A nanobody against an M67 family metallopeptidase

A histidine on one helix of the target stood out at this site, because all three of the nanobody's binding loops met on it. The target was an M67 family metallopeptidase from Sphingomonadales, and its sequence here may cover only one domain. Every structure and every shift in binding described here was computed by a model, and none was measured.

Target sequence: MRAARQLRSMDLILPLAFRATMRDAAHATPDREICGLLLGEGLRVTNILPAANSAPDPATGFEIDPAILVTAHKTARAGGPAIIGCYHSHPNGKAEPSPRDAEAAEPGSVWVIVANGQISAWRYRADRFESLAILPS

Starting nanobody: QVQLVESGGGLVQAGGSLRLSCGASGTIEDFFQAGWYRQASGKQRELVASIFSGGITVYADSVKGRFTISRDNAKNTVYLQMNSLKPEDTAVYYCKARSIVDDGLYKYWGQGTQVTVSS

Co-folded model of the target and the binder:
């Protein structure tokens, strides 16, 4: 019997192809954090945008180039997909948000973390990350 | 140089309403993200409401259903509509935003506006 899975407000839709892209990038760059933008609507990722990590300490942190954030915002204003959050890798292998991630997170943003071949998803509230289940579609 | 400027605070009776506004004193291109924080006397500053790129909003549980954050893109202004006010909402309210200036992205805080809700 096939179990039908209903979408819930705590489910992130993250297509398998995007997960593969994130995993491949993290695998190719194991000693630095890779990062990029999650684009879409609400909790549905319809596109990703890889970005250079401009952090001065990229082994333990990431910073998306502000020019990419501004361009993506302008595209969203012009009718393109919205910025719903970001993804990044953890070279230390921990697929959970760090205290540094919490300091950087905007309220309401979706965060996807790639570590040691695993992918986790989170939504930042005012003071903490809340875990999201990941669905392929 | 850009500064965020809050307005609309004041004294109001419980059950009343106020609308806070947050604008920039200098030229900005747009708000990337904006939010309202509050700090009651002797308490830590806490998030009240935030609006993220694409219109995603977040509210503190204590204000959900009573407060509404919104933005007017033409005026580069962010609002907090505060309805059904309670004495517990008494605080200094601060606007915080990441703003686009000359294709750069910068964080700013306002100076705060006092909201006092009398019982």
């Amino acid at each position: 019997m096939r179990a039908a899975r209903q979408l819930r407000s705590m489910d992130l839709i993250l297509p398998l192809a995007f997960r593969a892209t994130m995993r491949d990038a993290a695998h190719a760059t194991p000693d630095r954090e890779i990062c990029g933008l999650l684009l879409g609507e609400g909790l549905r990722v319809t596109n990703i945008l890889p970005a250079a990590n401009s952090a001065p300490d990229p082994a333990t942190g990431f910073e998306i180039d502000p020019a990419i954030l501004v361009t993506a915002h302008k595209t969203a204003r012009a009718g393109g997909p919205a910025i719903i959050g970001c993804y990044h890798s953890h070279p230390n292998g921990k697929a959970e948000p760090s205290p540094r991630d919490a300091e950087a997170a905007e309220p309401g943003s979706v965060w996807v973390i790639v570590a040691n071949g695993q992918i986790s998803a989170w939504r930042y509230r005012a003071d903490r990350f809340e875990s999201l289940a990941i669905l392929p579609s | 140089q850009v500064q965020l400027v809050e307005s609309g605070g004041g004294l109001v009776q419980a059950g009343g309403s106020l609308r806070l506004s947050c604008g920039a004193s200098g030229t900005i291109e747009d708000f990337f993200q904006a939010g309202w924080y509050r700090q009651a006397s002797g308490k830590q500053r806490e998030l009240v409401a935030s609006i993220f790129s694409g219109g995603i909003t977040v509210y503190a549980d204590s204000v959900k259903g009573r407060f509404t954050i919104s933005r007017d893109n033409a005026k580069n202004t962010v609002y907090l509509q505060m309805n059904s006010l309670k004495p517990e909402d008494t605080a200094v309210y601060y606007c915080k935003a990441r703003s686009i200036v000359d294709d750069g992205l910068y964080k700013y805080w306002g100076q705060g506006t006092q909201v006092t809700v009398s019982s």

Residues are numbered sequentially along each chain, without an antibody numbering scheme. The histidine, His73, shared its helix with target residues Leu69, Val70, Lys74 and Arg77. The site also included Ile83 and Ile84 on a strand, and Glu106 and Pro107 in a loop. The binder covered this surface with its loops CDR1, CDR2 and CDR3 and part of its framework. Each design was built on the current lead, meaning the best so far, and compared with it.

Design 1. Leu105Tyr replaced a CDR3 leucine that rested against the target's Leu69. The design ranked far lower than the starting nanobody. The model could not place it reliably, so its contacts were unknown. Tyrosine's larger, rigid ring may have fitted poorly against the helix.

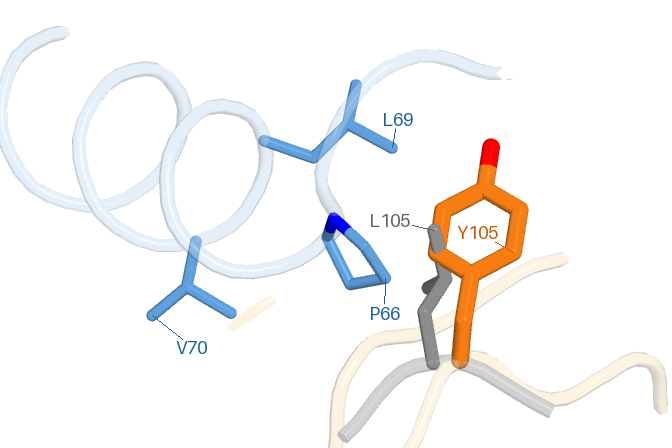
Leu105Tyr beside target Pro66, Leu69 and Val70, with the old side chain in gray, the new one in orange and target residues in blue. Only one of the repeated predictions is pictured each time, with dashes for its possible hydrogen bonds; some don't hold up in repeat predictions, and the text doesn't count them.

Design 2. Leu105Ile exchanged the same leucine, the partner of target Leu69, for its isomer. The modelled interaction got much weaker. Ile105 touched both Leu69 and Val70, but the binder's Phe32 lost its packing against target Leu69 and Ile83, and its Glu29 lost a salt bridge to target Lys74. Isoleucine branches closer to the backbone, which may have nudged the binder enough to loosen CDR1.

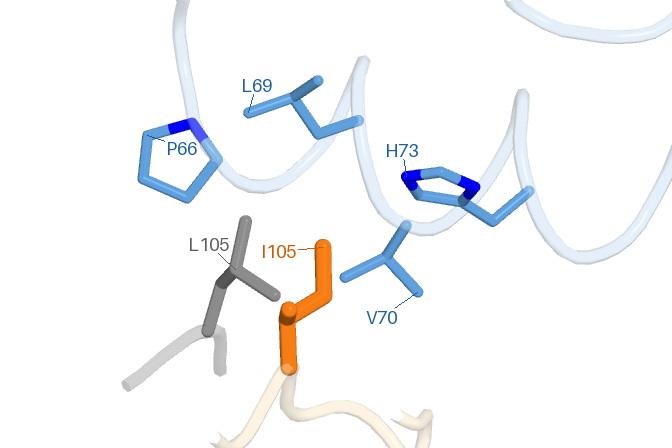
Leu105Ile with target Pro66, Leu69, Val70 and His73.

Design 3. Asp30Glu + Leu105Trp altered the Leu69 contact again, along with a CDR1 aspartate that formed a hydrogen bond to target His73 and a salt bridge to Arg77. The pair was expected to hurt badly, and no dependable binding pose emerged. Either the longer acid or the bulky tryptophan could have been responsible, though position 105 had already proved sensitive.

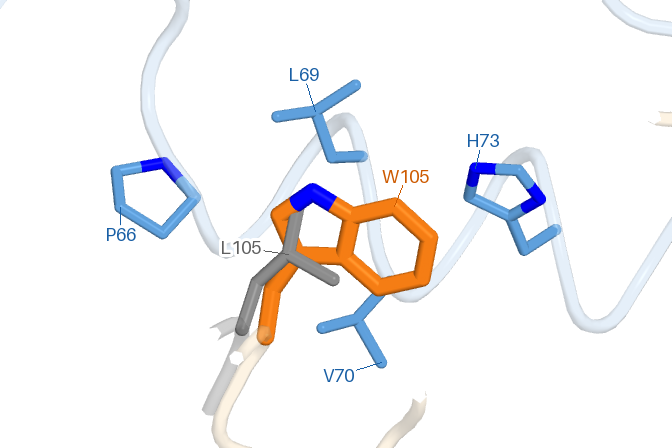
Leu105Trp with target Pro66, Leu69, Val70 and His73.

Design 4. Ile56Leu + Ile100Ser changed a CDR2 isoleucine that lay on target Ile84 and a CDR3 isoleucine that covered target Val70 and His73. This design ranked far lower, and its position on the target was uncertain. Serine would leave much of that helix patch uncovered, a plausible cost, but the effects of the two changes could not be separated.

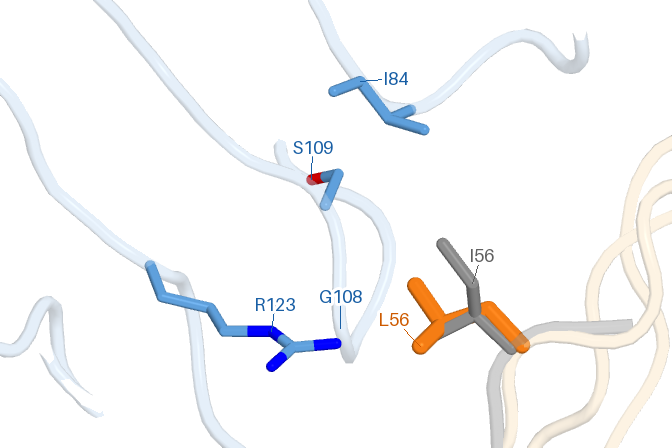
Ile56Leu laid onto the earlier design's pose, with target Ile84, Gly108, Ser109 and Arg123.

Design 5. Ser50Val put a branched, nonpolar side chain where a CDR2 serine met the target's Pro107. The modelled interaction weakened sharply, leaving no trustworthy pose to inspect. Valine is a reasonable chemical partner for proline, so the trouble may have been a lack of room.

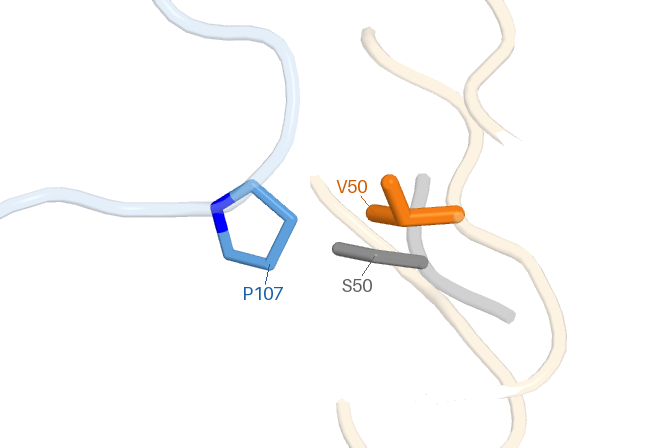
Ser50Val next to target Pro107.

Design 6. Val58Ser + Asp103Ala replaced a CDR2 valine that grazed target Pro107, Gly108 and Arg125, and a CDR3 aspartate that formed a salt bridge with target Lys74. The design ranked lower. Ser58 only brushed Pro107 and Gly108, while Ala103 had faint contact with target Val70. The lost charge pair seemed the likelier cause, although neither change was tested alone.

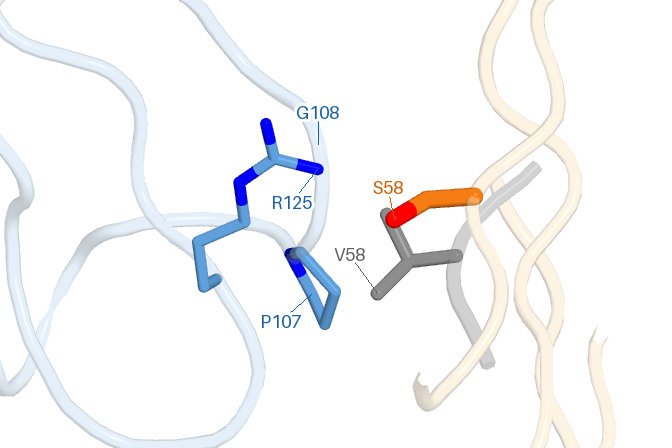
Val58Ser with target Pro107, Gly108 and Arg125.

Design 7. Phe31Gln swapped out a CDR1 ring that made only light contact with target His73 and Arg77. The change was expected to hurt a great deal, and the model settled on no clear pose. Such slight contacts did not explain so large an effect. The ring may have supported the shape of CDR1, holding its neighbors Asp30 and Phe32 against the target.

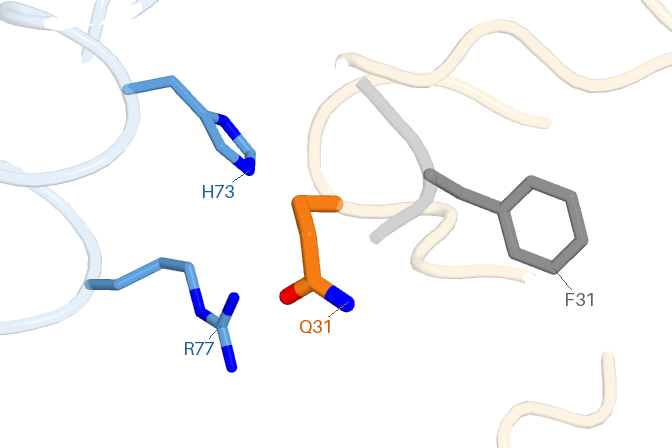
Phe31Gln near target His73 and Arg77.

Design 8. Gln33Leu changed a CDR1 glutamine that leaned on the target's Glu106. It ranked far below the current lead. Leu33 still lay against Glu106, but the binder's Phe52 no longer did. Leucine cannot form side-chain hydrogen bonds, so it probably made a poor neighbor for the charged carboxylate.

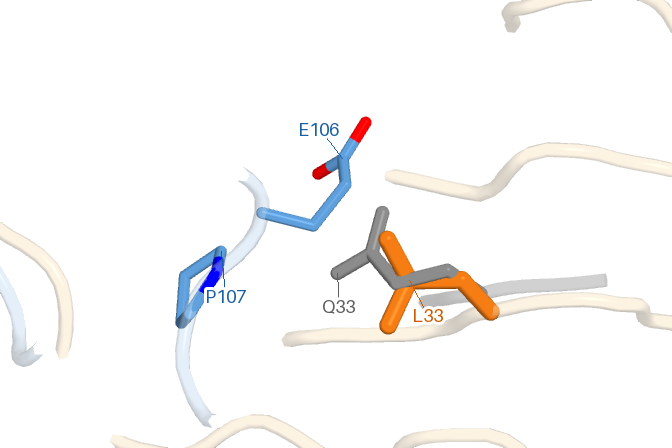
Gln33Leu beside target Glu106 and Pro107.

Design 9. Ser53Thr + Val101Thr altered a CDR2 serine hydrogen-bonded to target His73 and a CDR3 valine with no consistent target contact. The modelled interaction became far weaker, and the complex could not be predicted with confidence. Threonine's extra methyl may have crowded the histidine, though an effect of position 101 on CDR3 was also possible.

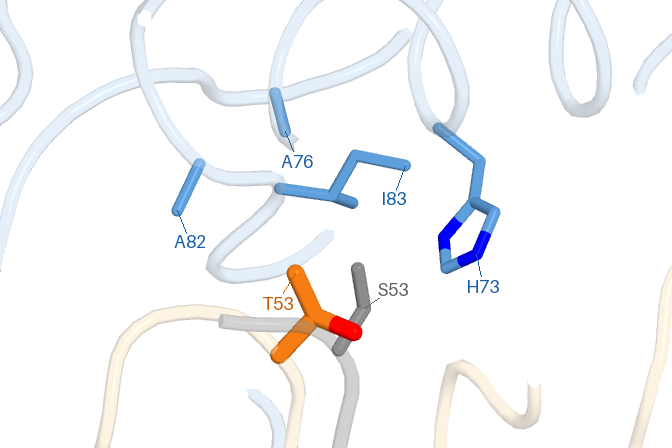
Ser53Thr with target His73, Ala76, Ala82 and Ile83.

Design 10. Gln33Ser shortened the glutamine that lay against target Glu106. This design ranked higher and replaced the starting nanobody as the current lead. Ser33 formed a hydrogen bond to Glu106. Meanwhile the binder's Lys96 lost its salt bridge to that glutamate, its Arg98 stopped packing there, and its Asn73 stopped packing against target Arg77. Set beside the leucine result, this suggested that a short hydrogen-bond donor suited Glu106 well enough to outweigh those losses.

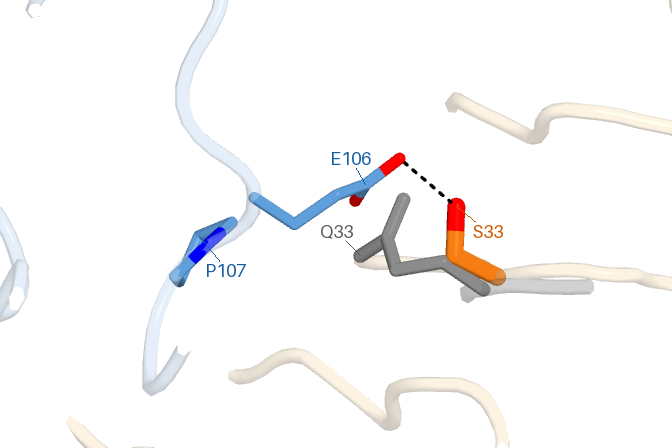
Gln33Ser beside target Glu106 and Pro107.

Design 11. With Ser33 carried forward, Ser50Arg placed a long, positive side chain where serine touched target Pro107. The change was expected to hurt severely, and it yielded no reliable pose. Although the acidic Glu106 was nearby on the target, arginine fared as poorly as valine had. Two such different replacements pointed to a size limit at position 50.

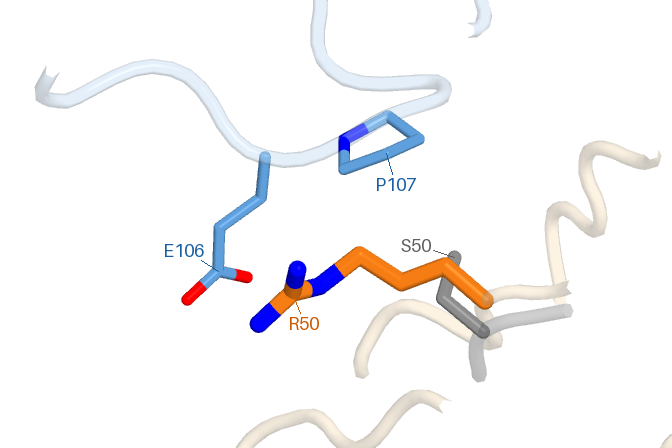
Ser50Arg with target Glu106 and Pro107.

Design 12. Gly55Asp + Val58Ala changed two CDR2 residues: a glycine with no lasting target contact, and the valine, which in the current lead sat against target Pro107. The modelled interaction got stronger, and both changes were carried forward. Ala58 kept the proline contact, while Asp55 just reached target Arg77. An acid near that arginine may have added attraction, or alanine may have fitted the target loop more easily, but neither could be credited alone.

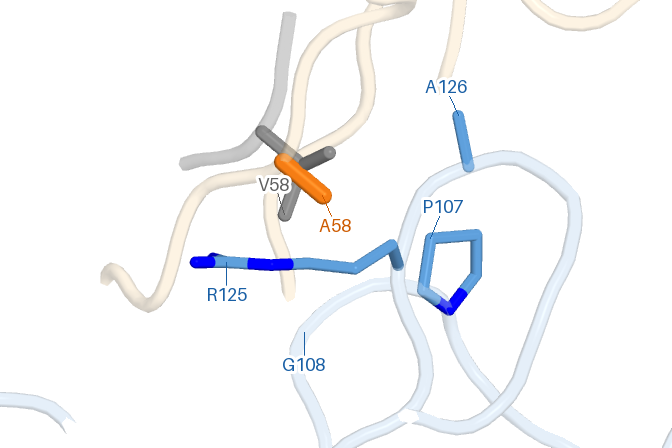
Val58Ala with target Pro107, Gly108, Arg125 and Ala126.

Design 13. Ala58Val + Asp103Arg restored valine where alanine met target Pro107 and reversed the charge of the aspartate paired with target Lys74. The design ranked lower than the current lead. Val58 stayed on Pro107, and Arg103 merely skimmed target Val70. The binder's Ser53 also moved its hydrogen bond from target His73 to the backbone of Ile83. As in design 6, losing the Lys74 salt bridge was a plausible cause, but position 58 had changed both times.

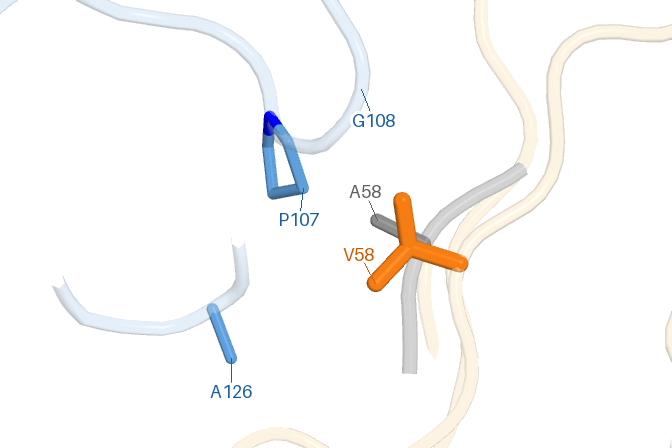
Ala58Val with target Pro107, Gly108 and Ala126.

Design 14. Asp30Thr removed the CDR1 acid that paired with target Arg77 and both touched and hydrogen-bonded to His73. This was expected to hurt. Thr30 lay against Arg77 and formed a hydrogen bond to it, and the binder's Arg71 no longer sat close to that like charge. Those gains apparently did not repay the loss of the salt bridge and the histidine contacts.

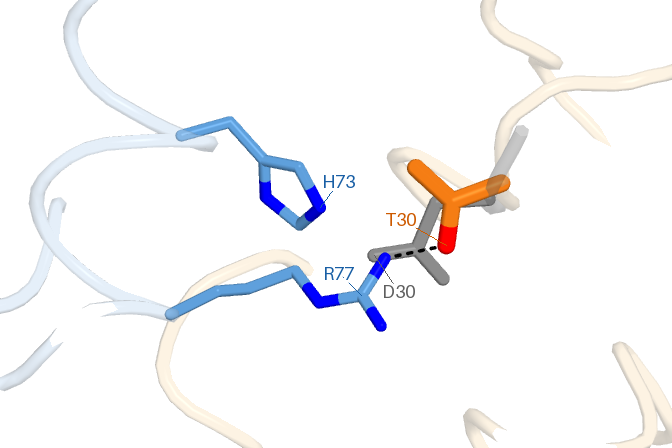
Asp30Thr near target His73 and Arg77.

Design 15. Glu29Asp shortened a CDR1 acid that formed a salt bridge with target Lys74. The ranking stayed about the same, so the current lead was kept. Asp29 made no persistent contact with the target. This bridge therefore seemed dispensable, perhaps because the binder's Asp103 also paired with Lys74.

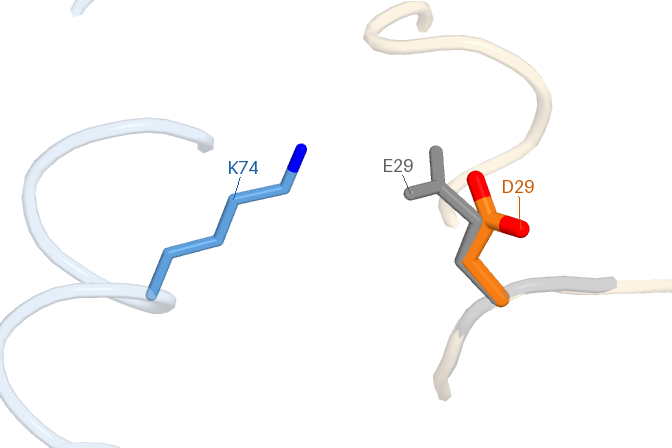
Glu29Asp near target Lys74.

The best overall was design 12, which carried Gln33Ser + Gly55Asp + Val58Ala. It ranked far higher than the starting nanobody, and its interface was predicted with confidence.

Final nanobody: QVQLVESGGGLVQAGGSLRLSCGASGTIEDFFSAGWYRQASGKQRELVASIFSGDITAYADSVKGRFTISRDNAKNTVYLQMNSLKPEDTAVYYCKARSIVDDGLYKYWGQGTQVTVSS

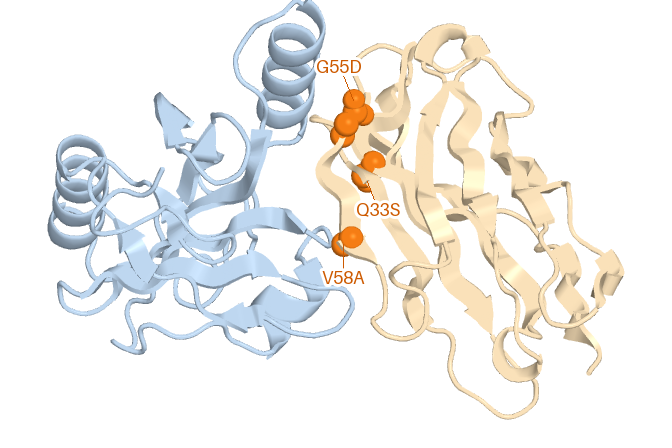
The whole final complex, with the target in pale blue, the binder in pale orange and the side chains that differ from the start as orange spheres.

Along the target's helix, the predictions favored closely fitted nonpolar side chains flanked by acids. The binder's Leu105, Ile100 and Phe32 together covered target Leu69, Val70 and His73, while its Asp30 and Ser53 hydrogen-bonded to the histidine. Binder Asp30 and Asp103 paired with target Arg77 and Lys74 respectively, whereas position 29 accepted either acid. On the target's strand, Ile83 and Ile84 met the binder's Phe52, with its Ile56 alongside.

At the target's Glu106 and Pro107, the predictions favored small binder residues: a hydrogen-bonding serine at 33, serine at 50, and alanine at 58 in company with aspartate at 55. They argued against leucine at 33, larger side chains at 50, reshaping Leu105 and removing the charge at 30 or, less certainly, at 103. They also favored keeping the ring of Phe31, even though it hardly touched the target.